Designing a minibinder for a MarR family regulator

The target is a MarR family transcriptional regulator from Actinomycetes.

Target sequence: MGLPEGERLGLDIKRAEQVLMAAKGAALKPLDLTVAQYAALFALSGSPGISGAALARACLVTPQAMTAVLKTLEERGLVTRTAHPWHQKVLETRLTDEGAALLDRADERAVRIERRMSEALTPQERAALKDLLGRCVGALHDDRDGGEAGRGGVAGPDGGG

Starting binder sequence: SGPISEEDIEGLRQFLRRAIDAKAAGDPSLEKDYDYLEDLAVNLMPDASDDEYDEVFRVLERIYDVESNPEEAFNRILSELIEIINRVRLQ

Folding the sequences together gives this model.
Amino acid sequence: MGLPEGERLGLDIKRAEQVLMAAKGAALKPLDLTVAQYAALFALSGSPGISGAALARACLVTPQAMTAVLKTLEERGLVTRTAHPWHQKVLETRLTDEGAALLDRADERAVRIERRMSEALTPQERAALKDLLGRCVGALHDDRDGGEAGRGGVAGPDGGG
Amino acid sequence: SGPISEEDIEGLRQFLRRAIDAKAAGDPSLEKDYDYLEDLAVNLMPDASDDEYDEVFRVLERIYDVESNPEEAFNRILSELIEIINRVRLQ
């Protein structure tokens, strides 16, 4: 028998994430932004000139999904993409002034969703939840770093090293 | 599409050389050099499946494990990158 349903965390995490994404989607709709577009704008504000592949990793989406997002954002004048000096197939992405202004408005809405979630918890419960989630991520990340999974780790049949 | 062009192979070589050299020197530029190499590899395979992208990413991650023989690591990683990317492109 596998692990009983009551001992699994996967569905609880998935349900929380899906409800959060739905709430953010609704909050961003008046700005004509998807959650993925907002996430890309937010990541770009912290990392101007980031490559598309690195941006996809930061946003937890596939390279193909990020390419579609960036095409739409560029068509709307919210980002610019320029070729790297060394190779035309490497693109650096930056927010335009309009992109930065829209991100500010979008972030105000996203923060309201975060605040609603925060208010369901005491400060102690929020701190504990962040710590517990971090430990879960770290456990899976450390295993990948020591094994075949993750970008910073070695993987293979004997990749325990 | 056809096999990787000579210009694109040279791009892969150039960015990989920078990443390997940065790793060997403990240079903080490693993250950026790695990101440029990854971006080029991904853009050479626009129609790859998630598994095919992951295959490339596993090869690139070996850059972080380079310890004693950076020239051997360079040659091995470059050869594997080209092989995977060409396989995907020639499907």

Every structure and binding outcome here is a computed prediction, not a measurement.

The first trial makes D54N in helix 3 of the binder, and the predicted stability of the complex is about unchanged. Asp54 has no steady contact with the target, and Asn54 only grazes target Val154. Elsewhere, binder Asp35 and Tyr36 add contacts with target Ser51 and Glu92, while binder Ala48 and Tyr53 lose theirs with target Gln64. The starting design remains the parent, the best design so far, on which each edit is made.

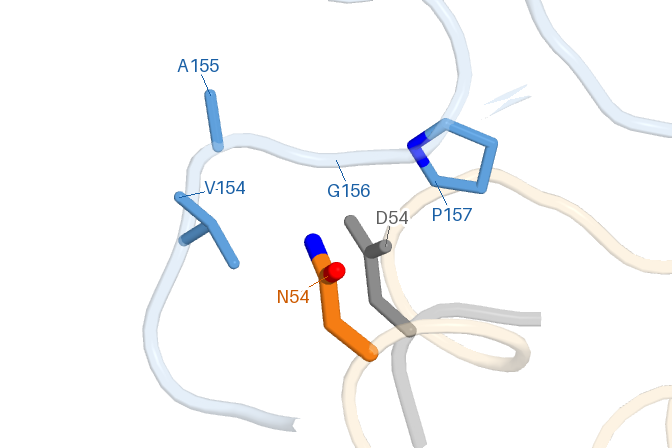
D54N near target Val154, Ala155, Gly156 and Pro157, with the old side chain in gray, the new one in orange and the target's residues in blue. Here and below, any dashes link polar atoms that lie close in one sampled model; the text follows the consensus of the predictions, so the two can differ.

With Y36N, in helix 2, the binder is predicted to hold the target more firmly. Tyr36 lies against target His84 and Val90 and hydrogen-bonds to target Glu92. Asn36 keeps the Val90 contact and hydrogen-bonds to His84 instead. A compact amide that pairs with the histidine seems to suit this spot better than a bulky ring. This design becomes the parent.

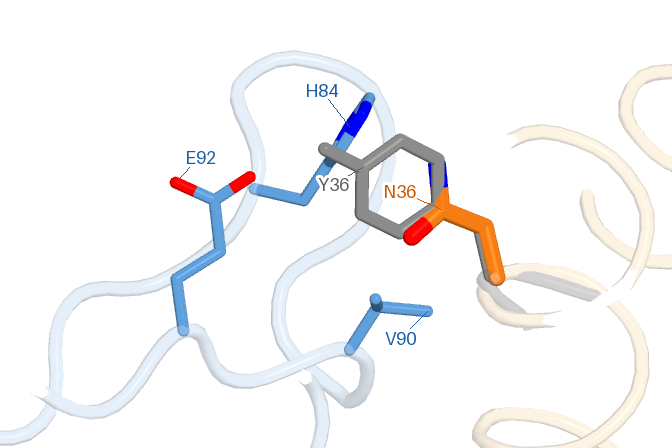
Y36N with target His84, Val90 and Glu92.

Bearing G11L in helix 1, the binder is expected to bind far less strongly. Gly11 just brushes target His87, and with leucine the complex cannot be modelled with confidence. The glycine may leave room for the target's loop that a leucine would fill. The edit is dropped.

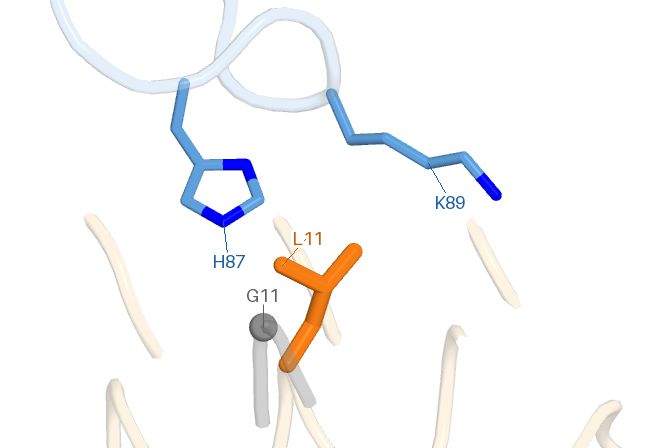
G11L with target His87 and Lys89.

Under E61D, in helix 3, predicted affinity holds roughly steady. Glu61 has only glancing contacts with target Arg144, Arg151, Gly152 and Gly153, and the shorter Asp61 merely skims target Asp145. Neither acid appears to contribute much, and the parent keeps Glu61.

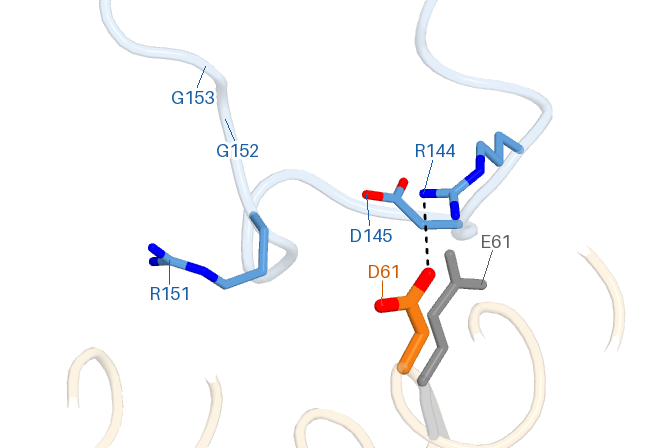
E61D with target Arg144, Asp145, Arg151, Gly152 and Gly153.

In terms of predicted binding, L40T in helix 2 is a large step backward from the parent. Leu40 rests against target His87 and Lys89, whereas the threonine variant finds no reliable placement on the target. A shorter, more polar side chain probably cannot supply the same nonpolar surface to this loop. Leu40 stays.

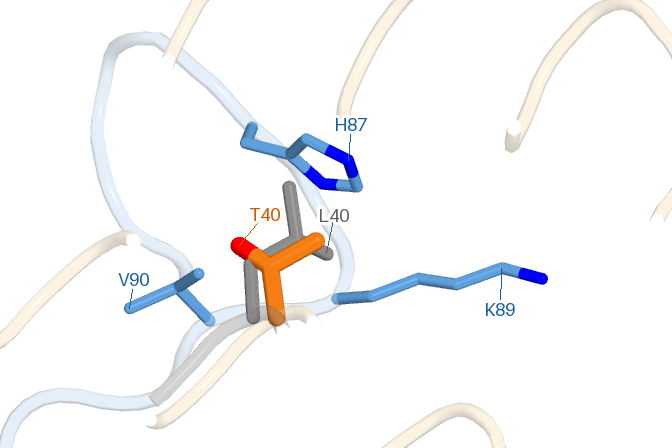
L40T with target His87, Lys89 and Val90.

When Y53L is introduced into helix 3 of the parent, modelled binding stays about level. Tyr53 sits against target Pro63, and Leu53 does the same. This suggests that the proline needs a nonpolar partner, but not necessarily an aromatic one. With no clear gain, the edit is not carried forward.

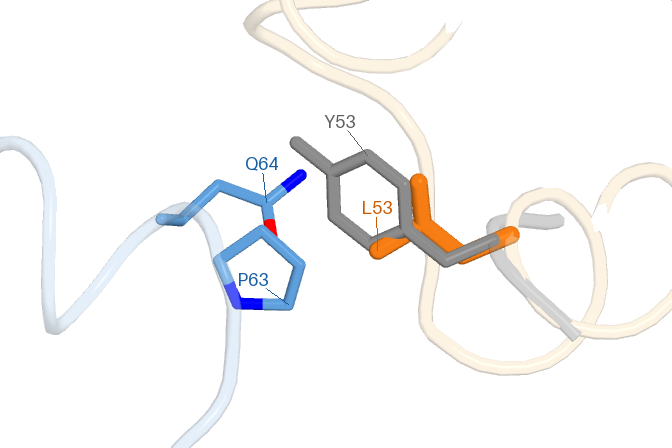
Y53L with target Pro63 and Gln64.

E38L, in helix 2, is predicted to destabilize the complex. Glu38 touches target Ala53 and forms a salt bridge with target Arg57. Leucine preserves the alanine contact but cannot pair with the charge, and binder Asp35 loses its own bridge to Arg57 as well. Losing both bridges likely accounts for the decline, and Glu38 is retained.

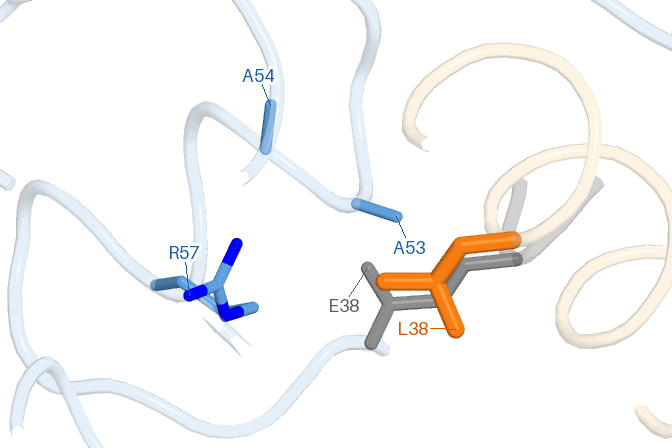
E38L with target Ala53, Ala54 and Arg57.

With L40V, the binder's computed hold on the target is far weaker. In place of Leu40's packing against target His87 and Lys89, there is no trustworthy bound arrangement. Valine is nonpolar yet fares like threonine, so polarity alone cannot explain both results. Both are short and branch at the beta carbon, which points to leucine's reach and shape, or its greater ease in a helix. The parent is unchanged.

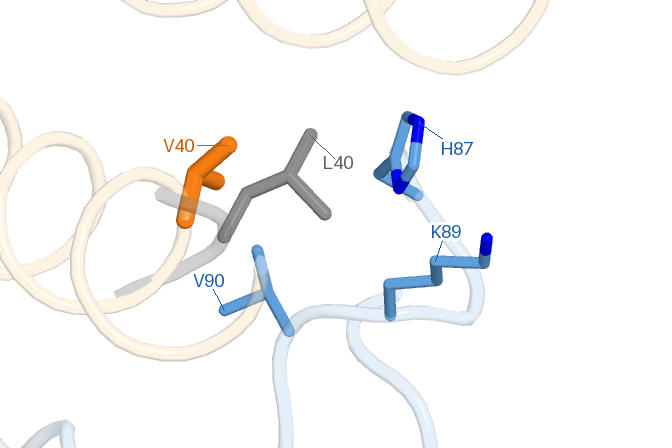
L40V with target His87, Lys89 and Val90.

Carrying D39E in helix 2, the binder is predicted to bind more strongly. Asp39 hydrogen-bonds to the backbone of target Gly52, Ala53 and Leu91 and lies against target Ser51 and Ala53. Glu39 keeps those bonds and the Ser51 contact, but shifts its other packing to target Val90, while binder Val42 picks up target Ala53. The extra methylene may let the carboxylate reach the same backbone groups with a better fit around it. This design, with Asn36 and Glu39, becomes the parent.

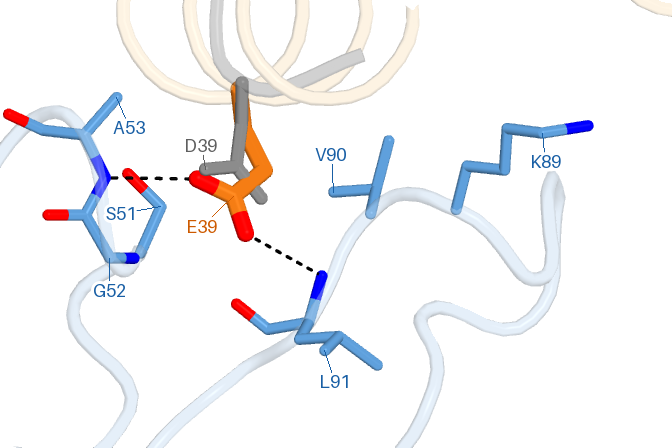
D39E with target Ser51, Gly52, Ala53, Lys89, Val90 and Leu91.

Under Y34I, in helix 2, computed affinity hardly moves. Tyr34 only grazes target Arg57, and Ile34 makes no lasting contact. Binder Tyr53 gains a hydrogen bond to target Gln64 and binder Phe57 settles against target Arg57, but these additions bring no evident benefit. The parent keeps Tyr34.

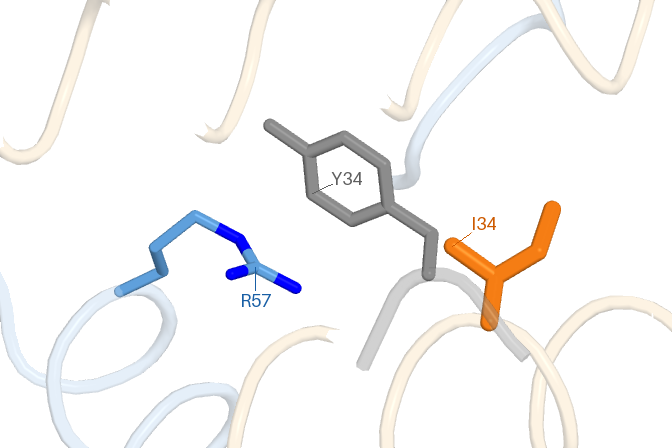
Y34I with target Arg57.

For predicted binding, D50E in helix 3 is neither a clear gain nor a clear loss. Asp50 scarcely reaches target Thr62, while the longer Glu50 lies against it. That closer contact seems to be worth little, and the edit is set aside.

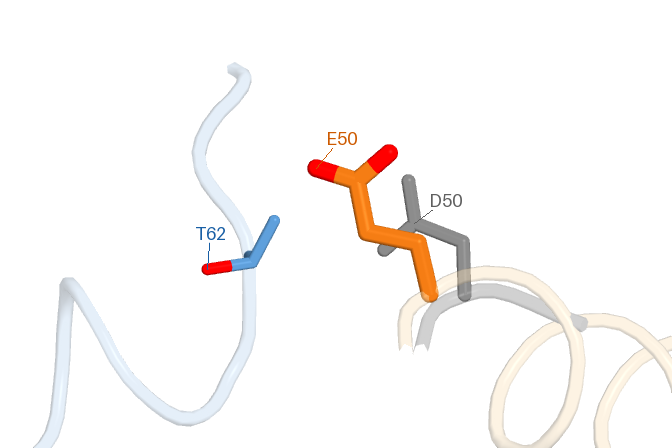
D50E with target Thr62.

When D35N is made in helix 2 of the parent, expected binding holds about steady. Both side chains touch target Ala54, and Asp35's salt bridge to target Arg57 becomes a hydrogen bond from Asn35. Binder Lys32 also loses its hydrogen bond to the backbone of target Gly49. A neutral polar partner for the arginine appears sufficient here, at least with binder Glu38 present. Asp35 remains in the parent.

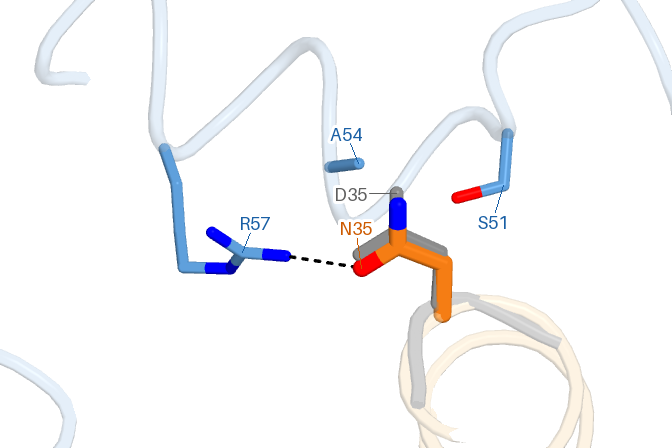
D35N with target Ser51, Ala54 and Arg57.

N36Y, which restores the starting tyrosine, destabilizes the modelled complex. Asn36's hydrogen bond to target His84 gives way to a ring that lies against target His84, Val90 and Glu92 and hydrogen-bonds to Glu92. Meanwhile, binder Lys32 loses its links to target Gly49 and Glu92, and binder Glu39 loses its bond to the backbone of target Leu91. The tyrosine seems to make its contacts at its neighbors' expense. Asn36 stays, now favored with either acid at binder position 39.

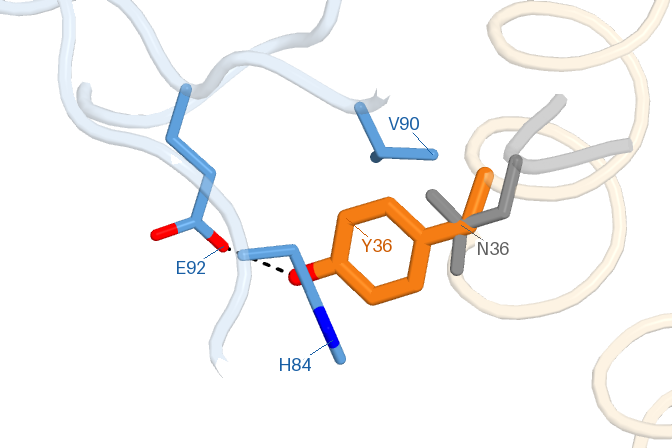
N36Y with target His84, Val90 and Glu92.

With Y53A, the binder is predicted to hold the target much less firmly. In this parent Tyr53 covers target Pro63 and Gln64, whereas alanine leaves the proline and barely reaches Gln64. Since leucine keeps the proline contact and is tolerated in the earlier parent, the likely requirement is enough bulk to meet Pro63. The edit is dropped.

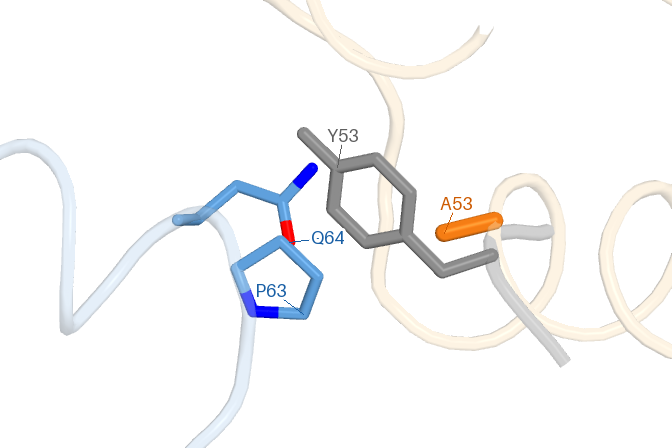
Y53A with target Pro63 and Gln64.

Bearing E39K, the binder is expected to bind far more weakly. Glu39 hydrogen-bonds to the backbone of target Gly52, Ala53 and Leu91, and the lysine variant yields no dependable model of the complex. The site probably offers backbone NH groups, whose hydrogen bonds aspartate and glutamate can accept but a positively charged amine cannot. Glu39 is kept.

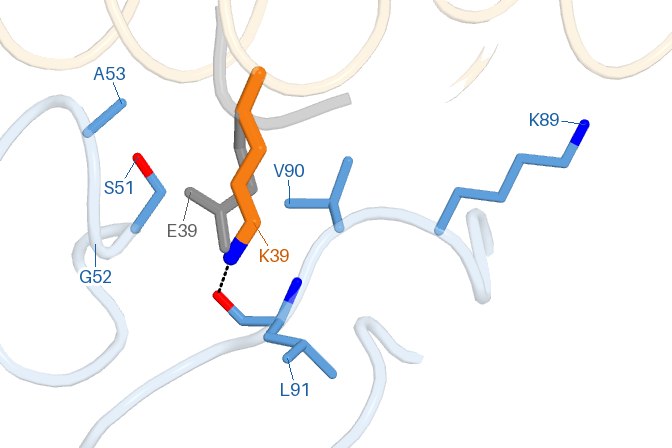
E39K with target Ser51, Gly52, Ala53, Lys89, Val90 and Leu91.

Under D8L, in helix 1, predicted affinity falls sharply. Asp8 hydrogen-bonds to target His87 and lies against target Lys89, forming a salt bridge with it. With leucine, the binder cannot be placed with confidence, plausibly because a hydrocarbon replaces neither polar interaction. The parent keeps Asp8.

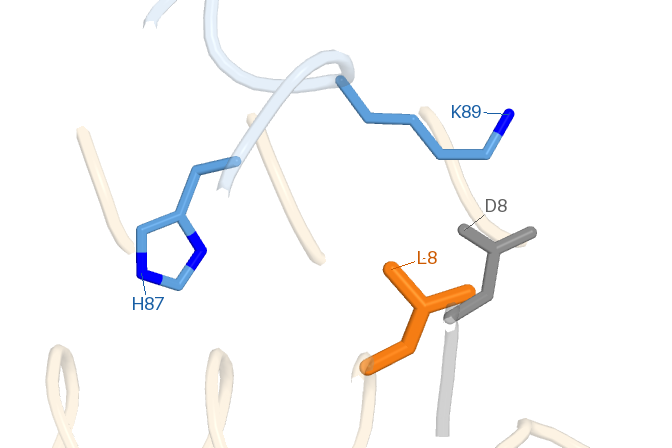
D8L with target His87 and Lys89.

In terms of computed binding, F15Y in helix 1 is a step backward. Phe15 nestles among target His84, Trp86, His87 and Val90. Tyr15 keeps these contacts and adds a hydrogen bond to His84, but binder Val42 loses touch with target Ala53. The local contacts do not explain the decline, though the hydroxyl may be costly to bury or may nudge the binder out of position. The edit is not kept.

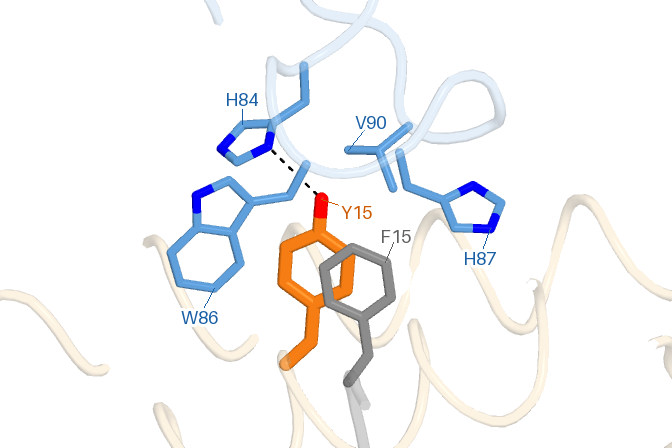
F15Y with target His84, Trp86, His87 and Val90.

The best design overall is the starting binder with Y36N and D39E. It is predicted to bind far better than the start, and its modelled interface is moderately confident.

Final binder sequence: SGPISEEDIEGLRQFLRRAIDAKAAGDPSLEKDYDNLEELAVNLMPDASDDEYDEVFRVLERIYDVESNPEEAFNRILSELIEIINRVRLQ

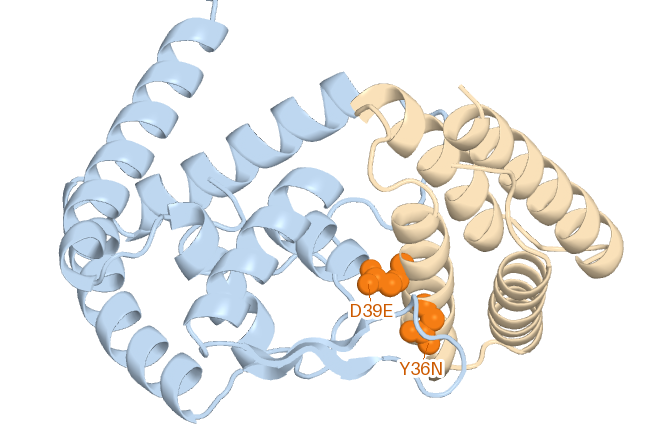
The whole final complex, with the target in pale blue, the binder in pale orange and the side chains changed by Y36N and D39E as orange spheres.

The predictions favor a binder that fits closely around the target's loop from His84 to Val90. On the binder, that means aspartate at position 8 for polar contacts, phenylalanine at 15 and leucine at 40 for packing, asparagine at 36 to pair with target His84, and glycine at 11, apparently for clearance. Binder position 39 calls for an acid, preferably glutamate, to link the backbone of target Gly52 and Ala53 with that of Leu91. Target Arg57 is best served by glutamate at binder position 38, with either aspartate or asparagine at 35. Target Pro63 wants a sizable hydrophobic partner, tyrosine or leucine, at binder position 53.

The largest predicted losses come from putting leucine at binder position 8 or 11, reversing the charge at 39, shortening Leu40 or cutting Tyr53 back to alanine. Tyrosine at 15 or 36 and leucine at 38 are also disfavored. The edits tried at the binder's peripheral positions 34, 50, 54 and 61 make little predicted difference, even when they add a contact.